Scientist: The target is Immunity protein 35: MSKLVKSAAELIAMARAELKAHDSDCPDGIEITILRNEGSWEFRTSADQATIARPGYPECVAMIVQIGDHLSKQYDVKD

The starting antibody Fv, numbered sequentially along each chain, is: VH: EVQLVESGAEVKKPGSSVKVSCKASGGTSGIPTNSWVRQAPGQGLEWMGRIKPVVGSTRYAQKFQGRVTITADESTSTAYMELSSLRSEDTAVYYCARFVLDYGDRPLAYWGQGTTVTVSS VL: QSALTQPASVSGSLGQSVTISCTGTSSDMKDDGDVSWYQQHPGKAPNLMIYDSTRASGVSNRFSGSKSGNTASLTISGLQAEDEADYYCSSRNSNNLRVFGGGTKLTVL

The two are predicted to dock like this:
């Protein structure tokens, strides 16, 4: 199985574009980073308490997880 | 490739409801968002709402809030749009659409063939 | 009335370029670059042409999109007869709901 390789910045930009395209109610201030696992990777989110308390935050995080599950099947991340 | 097939044409009386289905078939590798757009005869496109089936989240245009309900049945890959308290101005073609994550950098949108709903006395 | 303003019609000759504008208020067209363009031929479902200045899969490079402030533009170069259609812009408003422009009929002379 041959996967295309993308930078972390590219994958994060793809995730943000996908959230926008799906009309997600993501609050500003959610940071997205890549966490490498043995043989794969996943998105990791962080935000301050004010952002976490906003409507739409739980749905937004759930969407980021699902986008990451999808992208990790298609792409590897380069260092 | 995703194919969206909508239910057949409907003729309805004012005050009744209509429920249009939209079945997705074919291989899909994206995260779905199912949207509904209508078009009255000779008029432009009008966004009604959407559902994100995996998380169950819905949003509706303010004009339709209280009259529209969008649902999804993931076991059959089918989304539904129900519009209640029908009026003659609800006569339109009702389209479902799906936006998916683009493996090749480019966005993809799939549209159903449209369902004609006619509201007349 | 449509939340986004488009000219009702535009025309151009074969081989020329035409630009279709789409203007909203700041509440109807957010600054984050989320404008889409759809082409619709008579009796057919709409077809996505441009999303956020990126051409959709299979769309000719004769189509390009741009946005400046609250005005988005669709430019079609090298006009062909098949480009004759209705064109709609779409954006998200300040409530994160989709809105469409009123549509523009493109006539190829």

Colleague: All structures and binding effects here are computed predictions, with no experimental test behind them.

Scientist: What does heavy-chain T33S+F99R do?

Colleague: Heavy-chain T33 hydrogen-bonds to target H22, and F99 rests against target A21. The design ranks worse than the start, which remains the current lead. Its binding arrangement is uncertain, and neither replacement can be singled out.

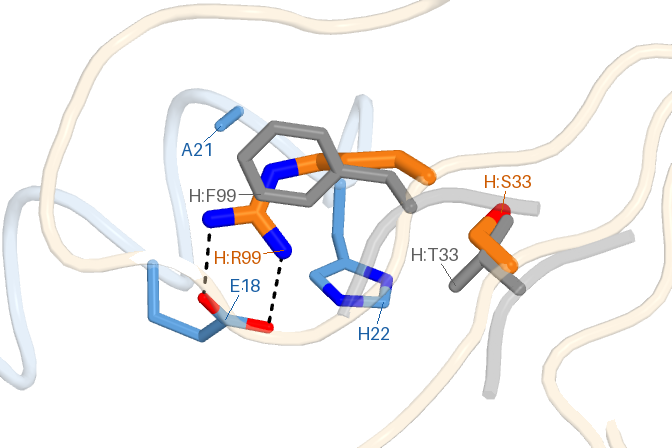
Heavy-chain T33S+F99R near target E18, A21 and H22, with old side chains gray, new ones orange and target residues blue. In every panel, a dashed line is a polar contact in that particular model; a bond that most other predictions lack is treated as absent in the text.

Scientist: And heavy-chain T33Y+L101H, where T33 meets target H22 and L101 meets target E18?

Colleague: Predicted binding is essentially unchanged, so neither is kept. The tyrosine touches target H22 without the hydrogen bond, and the histidine meets target A17. The salt bridge to target K20 passes from light-chain D52 to D34. These exchanges may balance out.

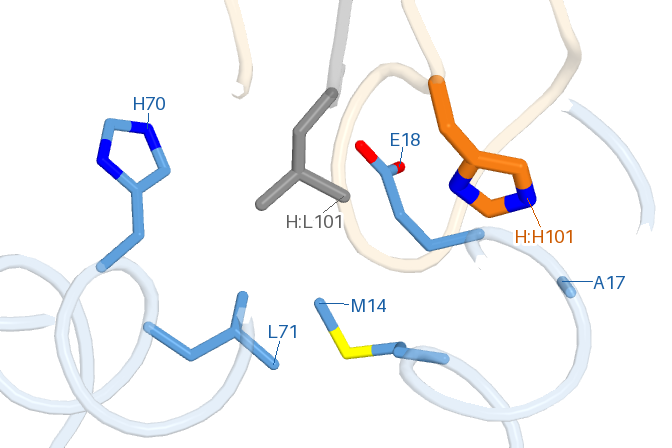
Heavy-chain L101H near target M14, A17, E18, H70 and L71.

Scientist: What about heavy-chain F99W alone, at the CDR-H3 contact with target A21?

Colleague: It is expected to hurt and is dropped. The model cannot place the antibody reliably. Both tryptophan and arginine appear in poorer designs, so this spot may have little room beyond phenylalanine.

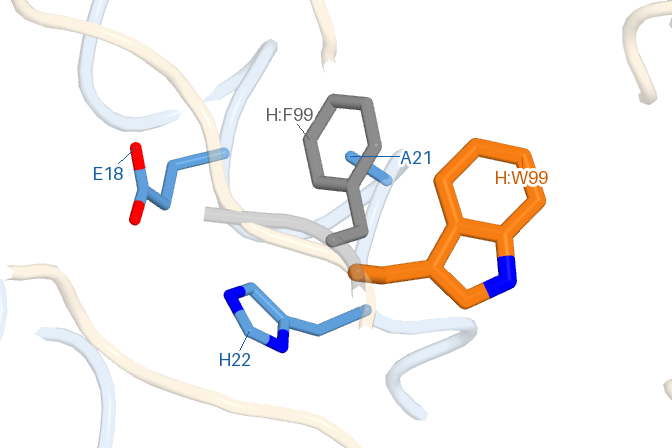
Heavy-chain F99W near target E18, A21 and H22.

Scientist: How does heavy-chain I31V+S57N fare?

Colleague: Heavy-chain I31 lies against target Q66, I67 and H70, with its backbone bonded to target H22, while S57 hydrogen-bonds to target E59. The pair underperforms in silico and is set aside. The new contacts are unclear, so either lost packing or a disturbed hydrogen bond could be responsible.

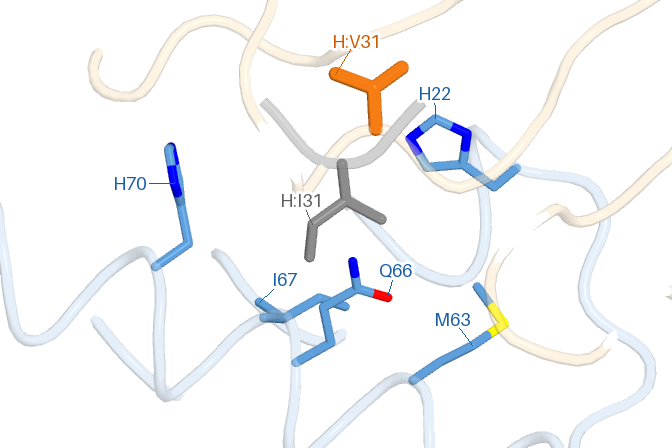
Heavy-chain I31V near target H22, M63, Q66, I67 and H70.

Scientist: What happens with heavy-chain V55L + light-chain R98F?

Colleague: The valine touches target E59 and M63, and the arginine forms a salt bridge with target D23. Predicted binding is reduced, so the current lead stays. No dependable arrangement emerges. Removing the aspartate's charge partner is a plausible cost, though the leucine may contribute.

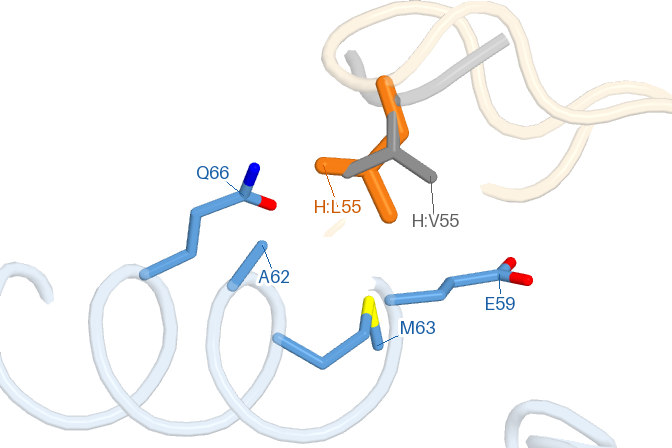
Heavy-chain V55L near target E59, A62, M63 and Q66.

Scientist: Light-chain Y51, in the framework, touches target A21 and hydrogen-bonds to its backbone. What does Y51L do?

Colleague: It ranks about the same and is not adopted. Leucine keeps the contact without the hydrogen bond. That bond may be dispensable, or offset by gains elsewhere, including a salt bridge from light-chain D34 to target K20.

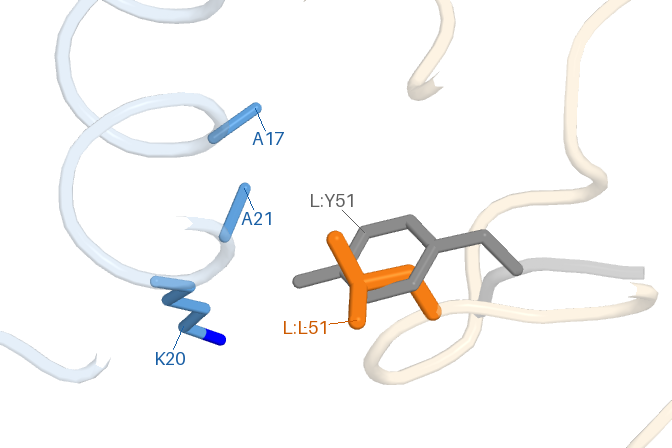
Light-chain Y51L near target A17, K20 and A21.

Scientist: And heavy-chain T33A + light-chain Y51L, changing the contacts with target H22 and A21 together?

Colleague: This ranks lower and is discarded, with no trustworthy contacts to inspect. Since the leucine alone is neutral, suspicion falls on the alanine or the combination. Alanine may be too short to reach target H22 as threonine and tyrosine do.

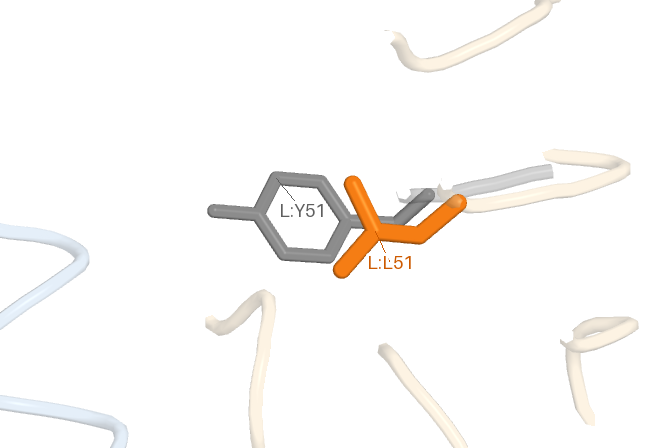
Light-chain Y51L, with the old binder overlaid on the new pose and no target residue close enough to draw.

Scientist: What about light-chain Y51M+R98P, where the old residues meet target A21 and D23, respectively?

Colleague: The pair is expected to hurt, and the current lead stands. Its placement is unresolved. Proline cannot form the salt bridge and may distort CDR-L3, but its effect is not separated from the methionine's.

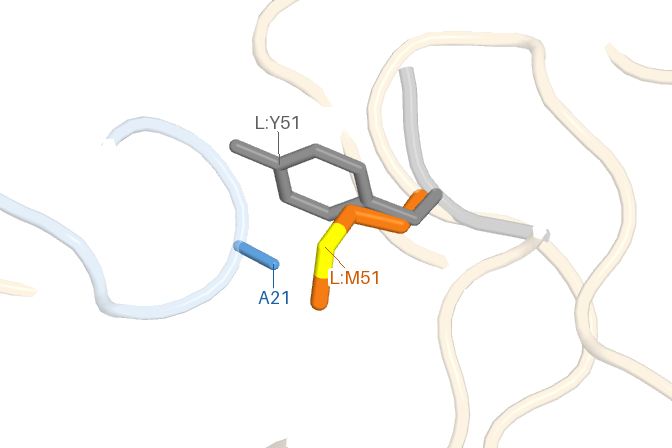
Light-chain Y51M near target A21, with the old binder overlaid on the new pose.

Scientist: How about heavy-chain V55I + light-chain D34F?

Colleague: The valine sits against target E59 and M63. The aspartate touches target K20 but lies near the like charge of target D23. Predicted binding is improved, making this the current lead. Isoleucine now meets target A62 and M63, phenylalanine covers target K20 and A21, and heavy-chain R50 and R59 gain salt bridges to target E59. Some contacts with target H22 and S24 are lost. Less repulsion and better nonpolar packing may explain the gain, which belongs to the pair.

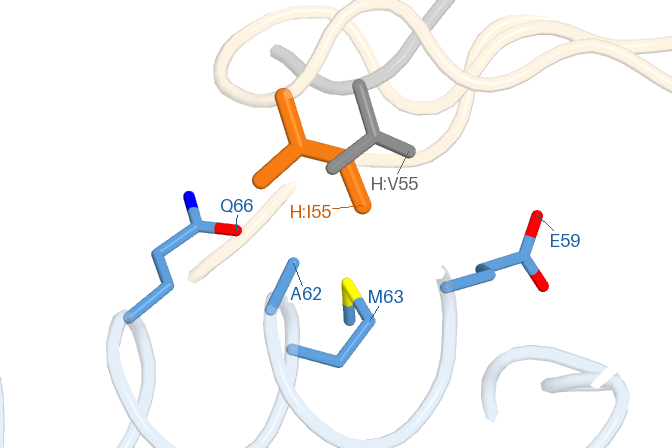
Heavy-chain V55I near target E59, A62, M63 and Q66.

Scientist: From there, what does heavy-chain I55H + light-chain Y51I do?

Colleague: It alters the isoleucine beside target A62 and M63 and the tyrosine bonded to target A21. The design ranks far worse and is dropped. The modeled complex is unreliable, but polar histidine may suit that nonpolar patch poorly, and isoleucine's branching may not fit where leucine is tolerated.

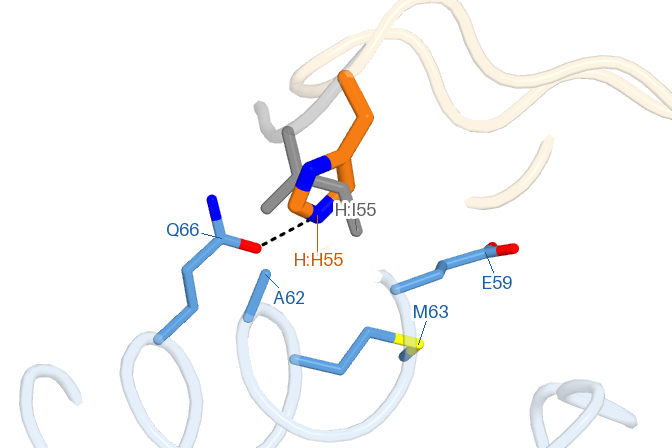
Heavy-chain I55H near target E59, A62, M63 and Q66.

Scientist: In the current lead, heavy-chain L101 touches target A21. What about L101Y?

Colleague: It outperforms the current lead in silico and is carried forward. Tyrosine spans target A17, E18 and A21, so its broad ring probably covers this helix face better. Elsewhere, light-chain D52 gains a salt bridge to target K20, while heavy-chain R59 loses one to target D25.

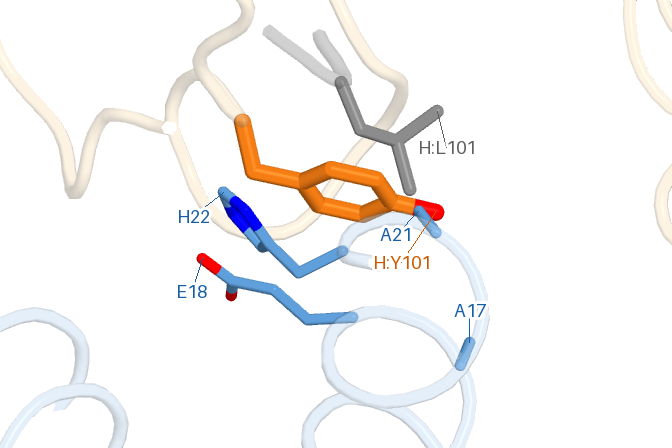
Heavy-chain L101Y near target A17, E18, A21 and H22.

Scientist: And heavy-chain G56R+D102S, where neither original residue holds a steady target contact?

Colleague: That ranks higher and becomes the current lead. The arginine makes no lasting contact, and the serine only grazes target E18 and H70. Target H22 trades hydrogen bonds with heavy-chain I31 and T33 for one with the backbone of heavy-chain Y101. The replacements' own contacts do not explain the gain, though less negative charge near target E18 might help.

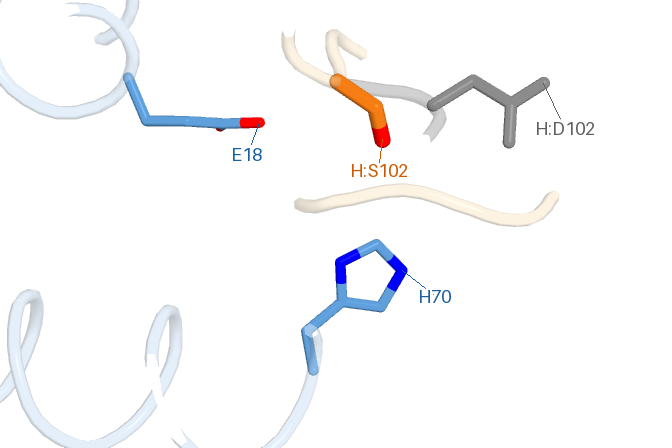
Heavy-chain D102S near target E18 and H70.

Scientist: What follows from heavy-chain I31L+S102N?

Colleague: The isoleucine now nestles against target H22, Q66 and I67, while the serine skims target E18 and H70. Predicted binding is greatly reduced, so neither is kept. Leucine loses target I67 but gains M63 and a backbone hydrogen bond to H22, and asparagine finds no steady partner. Heavy-chain Y103 also loses its backbone bond to target E18. A shift in CDR-H3 may matter, but these changes hardly account for so large a drop.

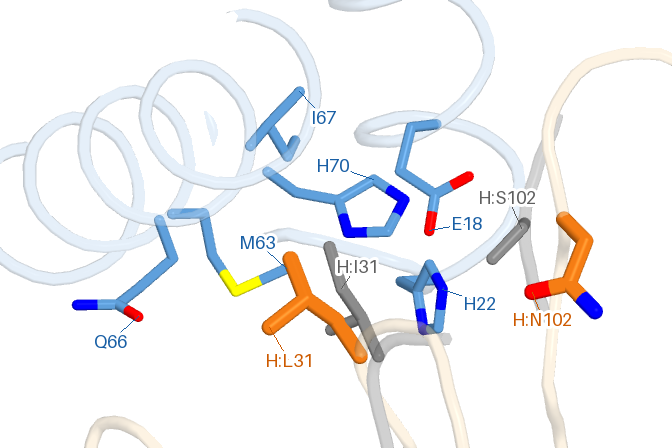
Heavy-chain I31L+S102N near target E18, H22, M63, Q66, I67 and H70.

Scientist: Heavy-chain K52 hydrogen-bonds to the backbone of target H22 and lies along target E59 and M63. How does K52Y fare?

Colleague: It ranks far lower and is rejected. No clear binding arrangement remains. A rigid, neutral ring probably cannot substitute for a slender, positive side chain next to that glutamate.

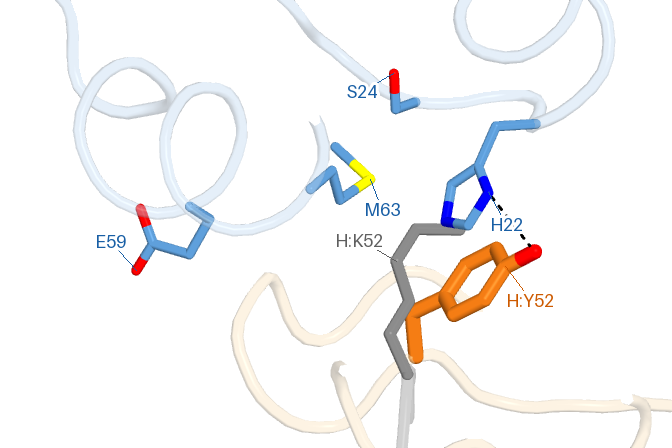
Heavy-chain K52Y near target H22, S24, E59 and M63.

Scientist: What about light-chain R92Y, where the arginine touches target D23 and forms a salt bridge with it?

Colleague: Predicted binding is reduced, so arginine stays. Tyrosine preserves the contact but not the salt bridge, suggesting that charge matters here.

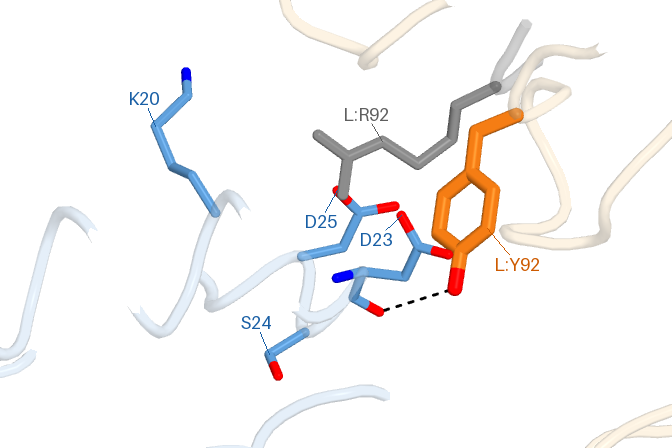
Light-chain R92Y near target K20, D23, S24 and D25.

Scientist: And heavy-chain Y103V + light-chain D32E?

Colleague: The tyrosine covers target M14, A17 and E18, with a backbone hydrogen bond to E18, and the aspartate just brushes target K20. Predicted binding is about unchanged, and the current lead stays. Valine loses only target A17, while glutamate remains marginal. The retained backbone bond and packing may matter more than the ring.

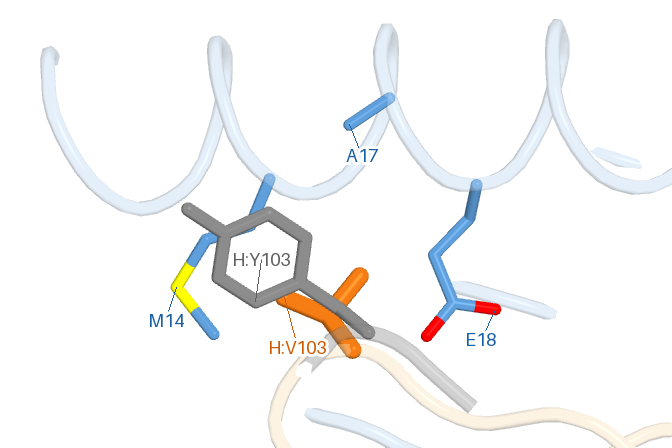
Heavy-chain Y103V near target M14, A17 and E18.

Scientist: Which design is best overall?

Colleague: The one carrying heavy-chain V55I+G56R+L101Y+D102S and light-chain D34F. It ranks far better than the start, with a moderately confident predicted interface. Its sequence is: VH: EVQLVESGAEVKKPGSSVKVSCKASGGTSGIPTNSWVRQAPGQGLEWMGRIKPVIRSTRYAQKFQGRVTITADESTSTAYMELSSLRSEDTAVYYCARFVYSYGDRPLAYWGQGTTVTVSS VL: QSALTQPASVSGSLGQSVTISCTGTSSDMKDDGFVSWYQQHPGKAPNLMIYDSTRASGVSNRFSGSKSGNTASLTISGLQAEDEADYYCSSRNSNNLRVFGGGTKLTVL

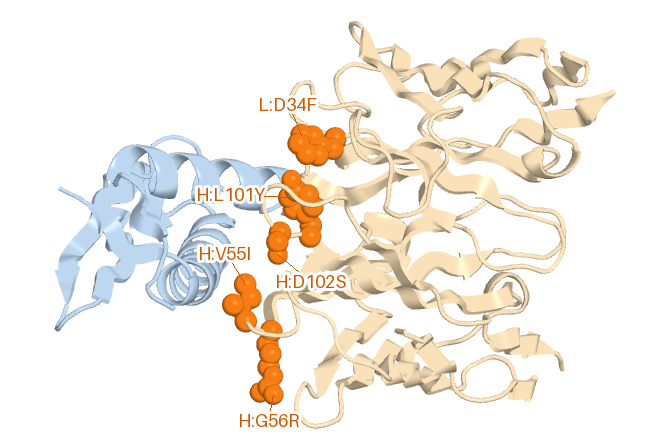
The whole final complex, with the target pale blue, the binder pale orange and side chains that differ from the start as orange spheres.

Scientist: So what does this target want from a binder?

Colleague: The predictions favor positive partners for its acidic residues: light-chain R92 and R98 at target D23, and heavy-chain R50 and R59 at target E59, with flexible heavy-chain K52 alongside. They favor aromatic coverage of target K20, A21 and H22 by heavy-chain F99 and Y101 and light-chain F34. Isoleucines at heavy-chain 31 and 55 appear to suit the target helix running through A62 to I67, although the evidence for these, and for light-chain 34 and 98, comes from paired replacements.

Light-chain 51 tolerates leucine, and heavy-chain 103 appears to tolerate valine. The predictions argue against swapping the positive contacts for rings, enlarging heavy-chain F99 or shrinking heavy-chain T33 and, more tentatively, against placing acidic side chains near target E18 and D23.